# Fitting a minibinder around a methionine on a PTS EIIA domain

Let's begin with a methionine. It sits on a helix of our target, a PTS EIIA type-4 domain-containing protein from Lactobacillales, and side chains from two helices of a 73-residue minibinder gather around it. Every structure and binding effect we discuss is predicted by computation, and none is measured in a laboratory.

Here is the target: MIGFIITGHGTYAPGMHGAMEMIAGTQEKVRVIPFLQGMTLEEFQDEMVSSINFLKQEVEEIVIFTDLLGGTPFKTAAEQALFQQNIEVVSGTNLSMLIEGTMLRLGVTSASAFVDQLLQTGKEGINKLEIINAADESLIDDFSEGI

Here is the starting binder: SERQLMFERQLQLFIAMYLRVLRAVKDPEKRKAIRRQAEVFLRNLFREFGEDTSPIEAIADEVVEKVLAEDAQ

Structure prediction before any mutation:
Amino acid sequence: MIGFIITGHGTYAPGMHGAMEMIAGTQEKVRVIPFLQGMTLEEFQDEMVSSINFLKQEVEEIVIFTDLLGGTPFKTAAEQALFQQNIEVVSGTNLSMLIEGTMLRLGVTSASAFVDQLLQTGKEGINKLEIINAADESLIDDFSEGI
Amino acid sequence: SERQLMFERQLQLFIAMYLRVLRAVKDPEKRKAIRRQAEVFLRNLFREFGEDTSPIEAIADEVVEKVLAEDAQ
């Protein structure tokens, strides 16, 4: 089973974790690391290392979900992925990725294959409202053809 | 209604996700765990939209049956 670390600026990680659990139910093998205003880089690094070491007692593979690409949570996670095996890092995490991840990690054990699927899921979860005015279009076409 | 259309879209997206996950995982015991998680998702989705939760087990089973039929082909 793949372990999750959710991290990001301010209350991003606690908020995403709460939303994920509201939909998916209580999840095990998940750590939440907020990058709070006033936190030093060293303090944040220590929490990241501690969370990785804690999860590694129960899982072999870890995915670190981050917010902003190139931000401190991402850079800190990327450094750990260079020093430790079986760690994957993603950025731009949205709720759709976390939701599918809770189900997919029950059966998929390769963090690399897991992440590739979740990147696609994240993109598919981004949409805008589409308003279809089929009645107006249909009425215009019917008037043109009907008689 | 708009609410009914949004519910149906979310249900379709969930079913597509559930199929993808089941297709990626062949182990029957892991598939049972995935099916149990799918019930949790479906129940929470249906409650969010105020839908009747009685068909959830049938929906979860139907998707598993579809994948098992595909595996037999």

That methionine is target M103. Each mutation is made in the binder, on the best design so far, which I call the parent sequence.

## M17H

Binder M17, on helix 1, rests against target E100 and M103. Following M17H, the complex is predicted to be less stable. The mutant has no reliable pose, so we can only infer that a polar ring substitutes poorly for a flexible, nonpolar chain.

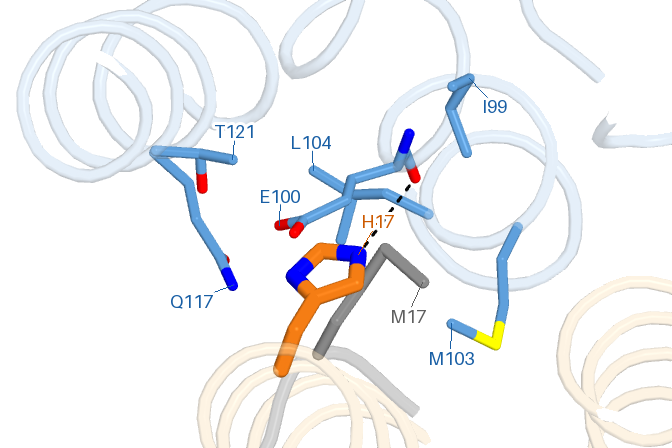
M17H near target E100 and M103, with the old side chain gray, the new one orange and target residues blue. These views use one predicted model apiece and draw its polar contacts as dashes; some don't hold up in repeat predictions, and the text doesn't count them.

## V21F

Binder V21, a turn along, touches target M103 and L104. The V21F mutant is predicted to bind far worse. Its placement is uncertain, but the ring may need more room than this spot offers.

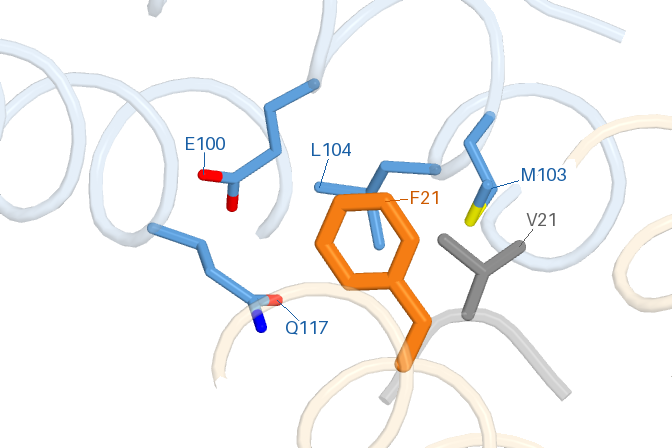
V21F with target E100, M103 and L104.

## V25M

In the binder's loop, V25 lies against target G107. In the V25M mutant, the binder's modelled hold is weaker. No dependable pose emerges; perhaps a compact side chain sits better against glycine.

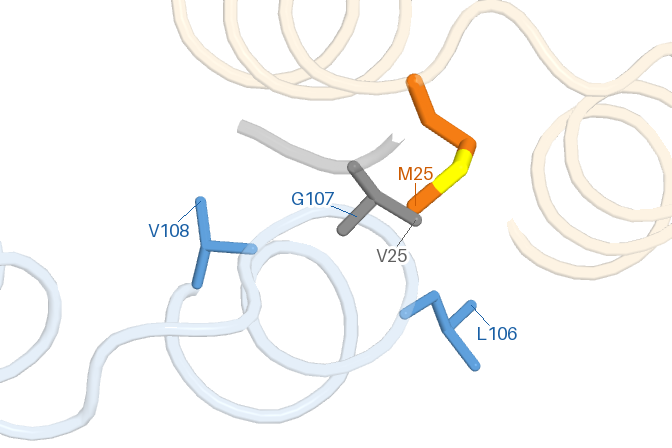
V25M beside target L106, G107 and V108.

## E2F

Binder E2, early in helix 1, has no lasting contact with the target. The computed verdict on E2F is improved binding, and this mutant becomes the parent sequence. F2 finds no steady partner either. Target I23 gains packing from binder F41 and loses it from binder N44, but that hardly explains the improvement.

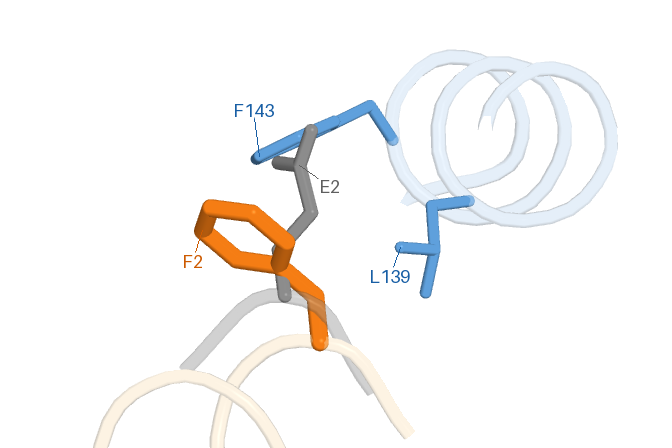
E2F with target L139 and F143.

## N44P

On helix 2, binder N44 hydrogen-bonds to the backbone of target M22 and I23. N44P, compared with the parent sequence, is predicted to roughly preserve affinity. Proline only grazes target I23, which suggests those bonds add little net benefit. The parent sequence keeps N44.

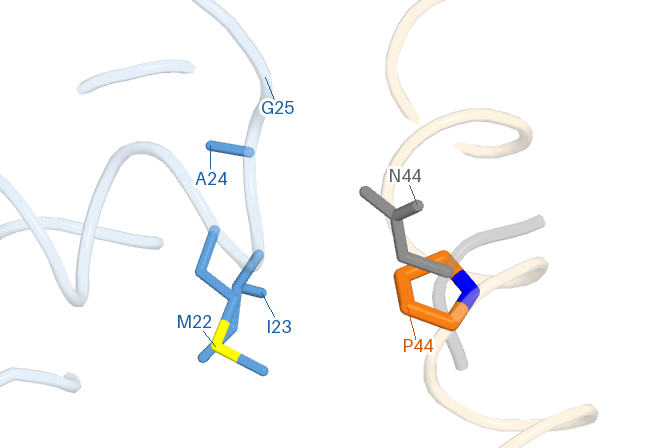
N44P beside target M22, I23 and A24.

## M17N

Binder M17 now contacts target I99, E100 and M103. Following M17N, the modelled complex is much less stable. We have no trustworthy pose, but asparagine, like histidine, is polar and probably cannot replace methionine's greasy reach.

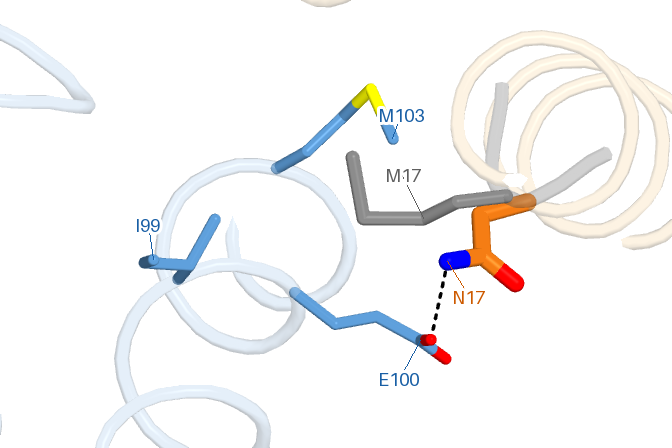
M17N with target I99, E100 and M103.

## V25N

Back to binder V25, against target G107. The V25N mutant is expected to bind worse. Asparagine keeps that contact and even hydrogen-bonds to the glycine's backbone, yet binder I34 and F41 lose their packing on target M103. Taken with V25M, this suggests the loop prefers something both small and nonpolar.

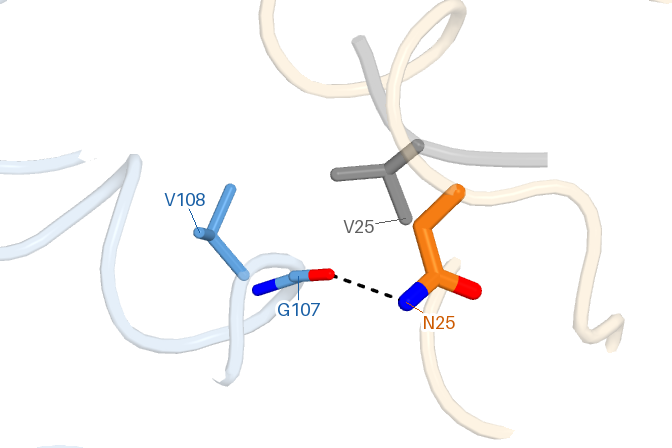
V25N beside target G107 and V108.

## Q37W

Binder Q37, on helix 2, hydrogen-bonds to target Q27 and the backbone of target A24, while leaning on target M103 and L106. In the Q37W mutant, the predicted hold is far weaker. The pose is unresolved, though a bulky indole seems unlikely to reproduce glutamine's bonding geometry.

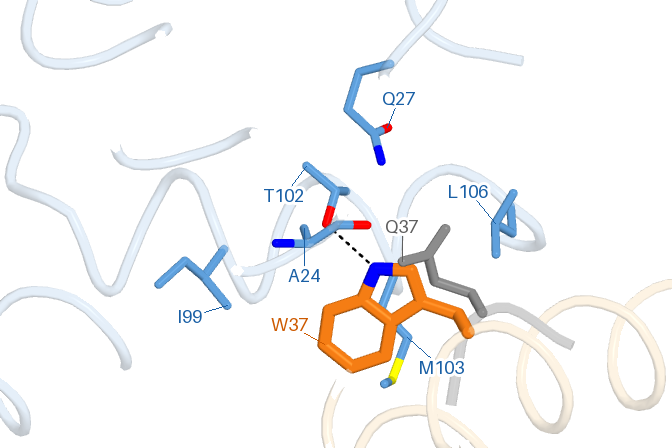
Q37W among target A24, Q27, M103 and L106.

## F41I

A turn further on, binder F41 meets a hydrophobic patch of target I23, A24, I99 and M103. The computed verdict on F41I is greatly improved binding, so it joins E2F in the parent sequence.

Isoleucine lets go of target I23 and keeps the rest. Now notice what happens elsewhere: binder R20 gains a salt bridge to target E124, binder V21 reaches target E100, and binder Q37 reaches target T102. The smaller side chain plausibly lets both helices settle closer.

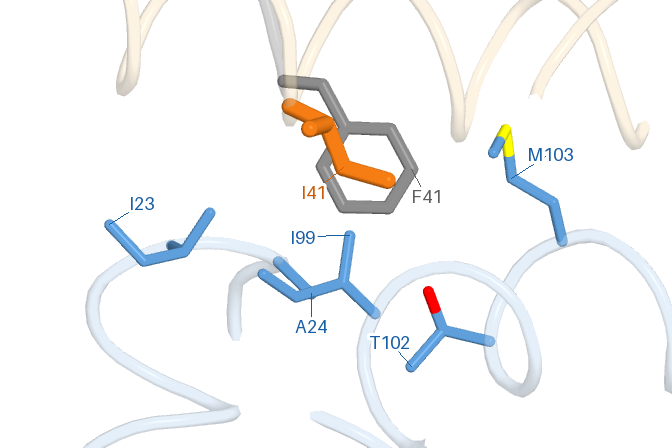
F41I among target I23, A24, I99 and M103.

## Q37Y

Binder Q37 still bonds to target A24 and Q27, and lies against target T102, M103 and L106. Compared with the parent sequence, Q37Y is predicted to reduce affinity sharply. Tyrosine retains only target L106, although binder I41 picks up target I23. Both aromatic replacements suggest that this position needs a slim hydrogen-bonding side chain.

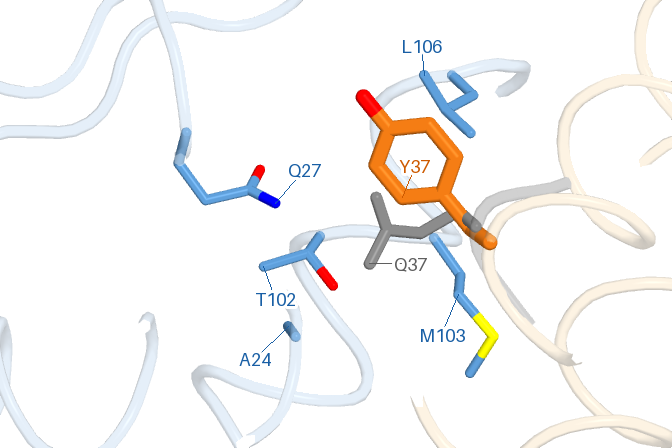
Q37Y among target A24, Q27, T102, M103 and L106.

## I34L

Binder I34, also on helix 2, presses on target M103 and L106. Following I34L, the computed complex is far less stable.

Leucine keeps the same partners, and binder Y18 and A38 now reach target M103. But binder V21 loses target E100 and M103, and binder R20 loses its bridge to target E124. Simply moving a branch along the side chain seems enough to change how helix 1 sits.

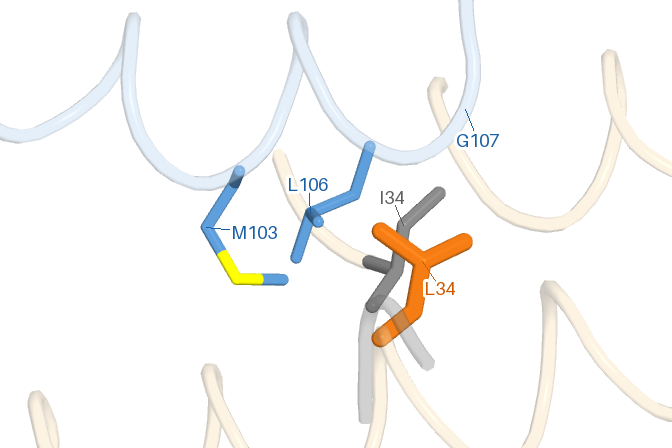
I34L with target M103, L106 and G107.

## A38F

Binder A38, one turn away, just brushes target M103. The A38F mutant is predicted to bind better, and we carry it forward with E2F and F41I.

The new ring packs against target M103, as does binder Y18. Binder F14 shifts from that methionine to target I99, while binder L45 loses target I23. The likely gain comes from filling space that alanine leaves empty.

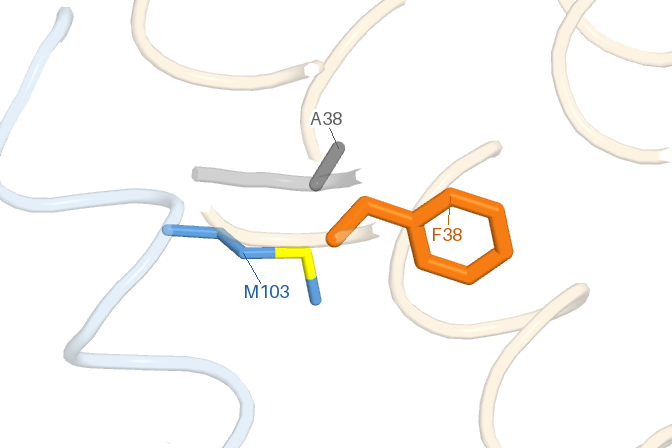
A38F beside target M103.

## I34F

In this parent sequence, binder I34 still touches target M103 and L106. In the I34F mutant, the modelled hold is much weaker.

The ring keeps target L106 but trades M103 for G107. Binder M17 loses target S96 and I99, and the bridge from binder R20 to target E124 breaks, though binder F2 gains target L129. As with leucine, a different shape here appears to unsettle the neighboring helix.

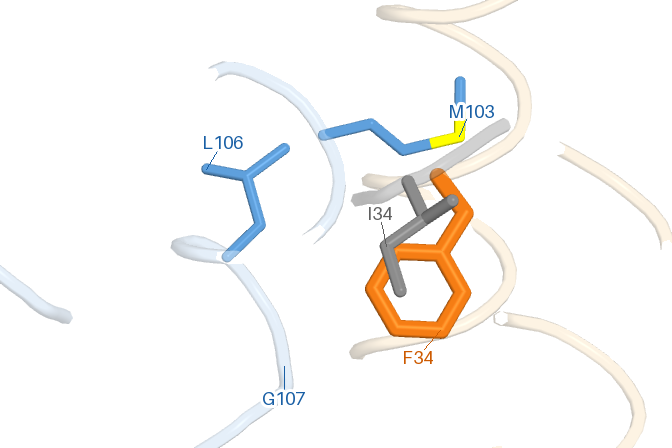
I34F with target M103, L106 and G107.

## A33Q

Binder A33, on helix 2, scarcely reaches target L106. The predicted verdict on A33Q is essentially unchanged binding, so alanine stays. Glutamine makes the same faint contact, presumably because this position lies at the rim.

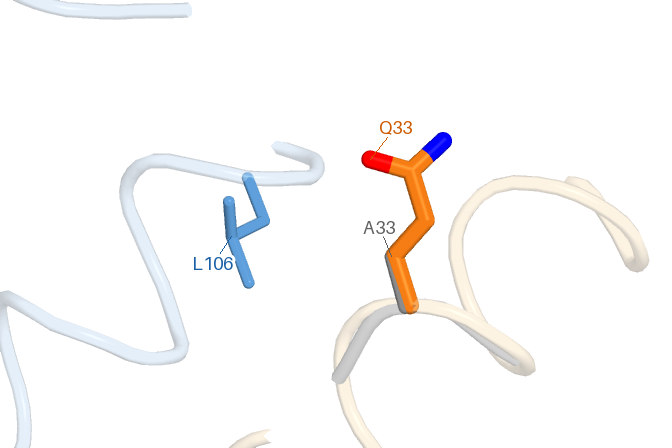
A33Q beside target L106.

## A33P

What about proline at binder A33, with its light touch on target L106? A33P is predicted to leave affinity about level with the parent sequence, and is not kept. The contact remains marginal. Proline often disrupts helices, but seems tolerated here.

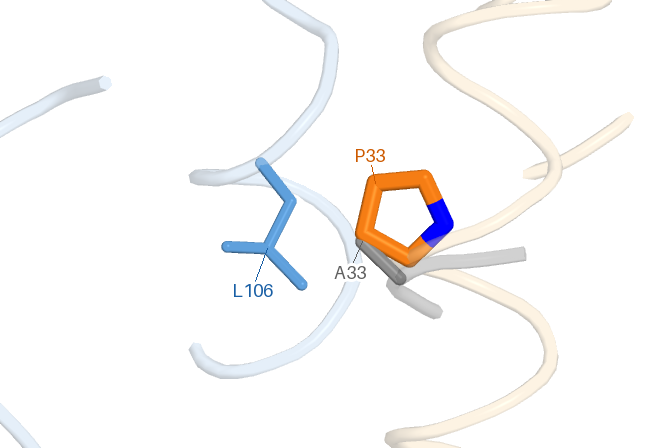
A33P beside target L106.

## V40I

Binder V40, on helix 2, skims target I23, A24 and G25. Following V40I, the modelled complex is about equally stable, and valine stays. Isoleucine skims the same residues, so its extra carbon probably buries little more surface.

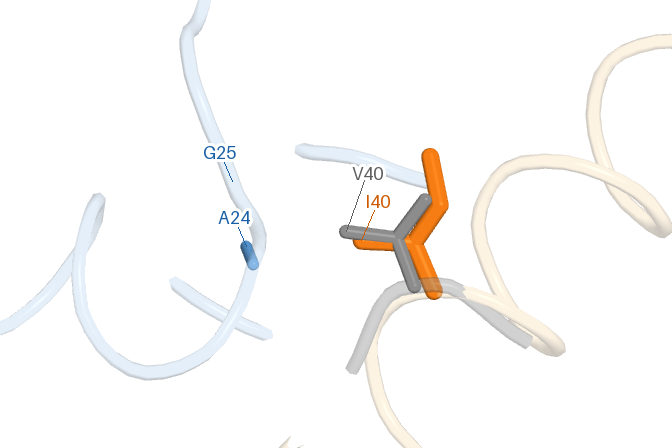
V40I near target A24 and G25.

## V21M

Binder V21 now nestles against target E100, M103 and L104. The V21M mutant is expected to bind far worse.

Methionine keeps target M103 and L104 but loses E100, which also loses its salt bridge with binder R20. Binder M17 swaps target S96 and I99 for M103, while binder F14 gains target E100 and binder F2 gains target L129. As with V21F, extra bulk probably crowds a tight spot.

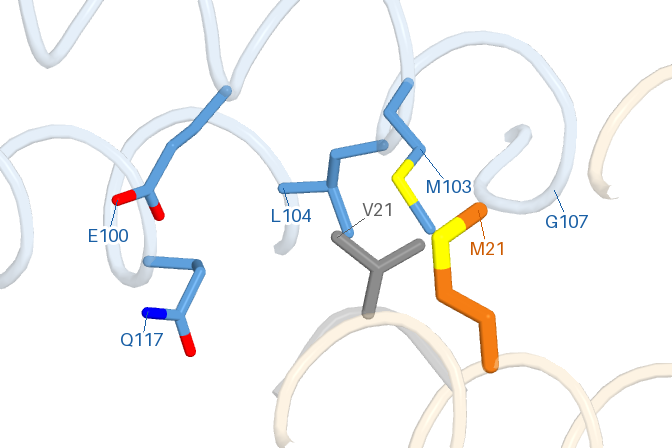
V21M among target E100, M103 and L104.

## E2F+F41I+A38F

The best design of the series carries E2F+F41I+A38F. It is predicted to bind far better than the start, and its interface is modelled with confidence.

Here is its sequence: SFRQLMFERQLQLFIAMYLRVLRAVKDPEKRKAIRRQFEVILRNLFREFGEDTSPIEAIADEVVEKVLAEDAQ

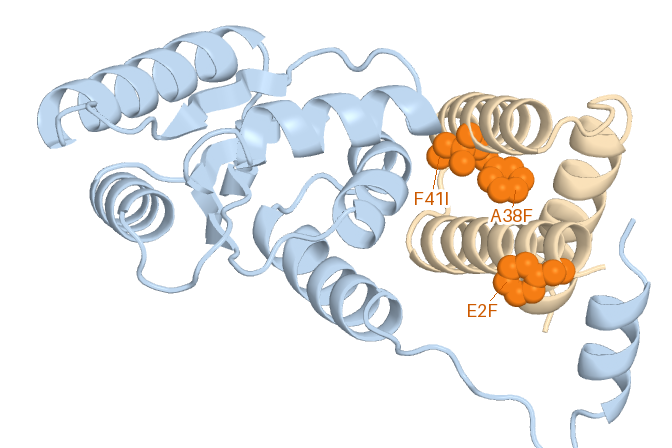
The whole complex, with the target pale blue, the binder pale orange and the E2F+F41I+A38F side chains as orange spheres.

So what does this target want? The predictions favor a fitted hydrophobic collar around target M103, formed by binder Y18, V21, I34, F38 and I41. Size matters position by position: a small valine at 21, isoleucine at 34 and 41, and an aromatic ring at 38. Alongside, binder F14 covers target I23 and I99, and a flexible, nonpolar M17 lies across target S96, I99 and E100.

Among polar contacts, the predictions favor binder Q37 bonding to target Q27 and the A24 backbone. The best design also has binder R20 bridging target E100 and E124, though no mutant tests that arginine directly. Phenylalanine is favored at binder position 2 for no clear structural reason, and positions 33, 40 and 44 tolerate the changes tried.

On the binder, the predictions advise against polar replacements at 17, bulk at 21, longer or polar side chains at 25, leucine or phenylalanine at 34, and aromatic rings at 37.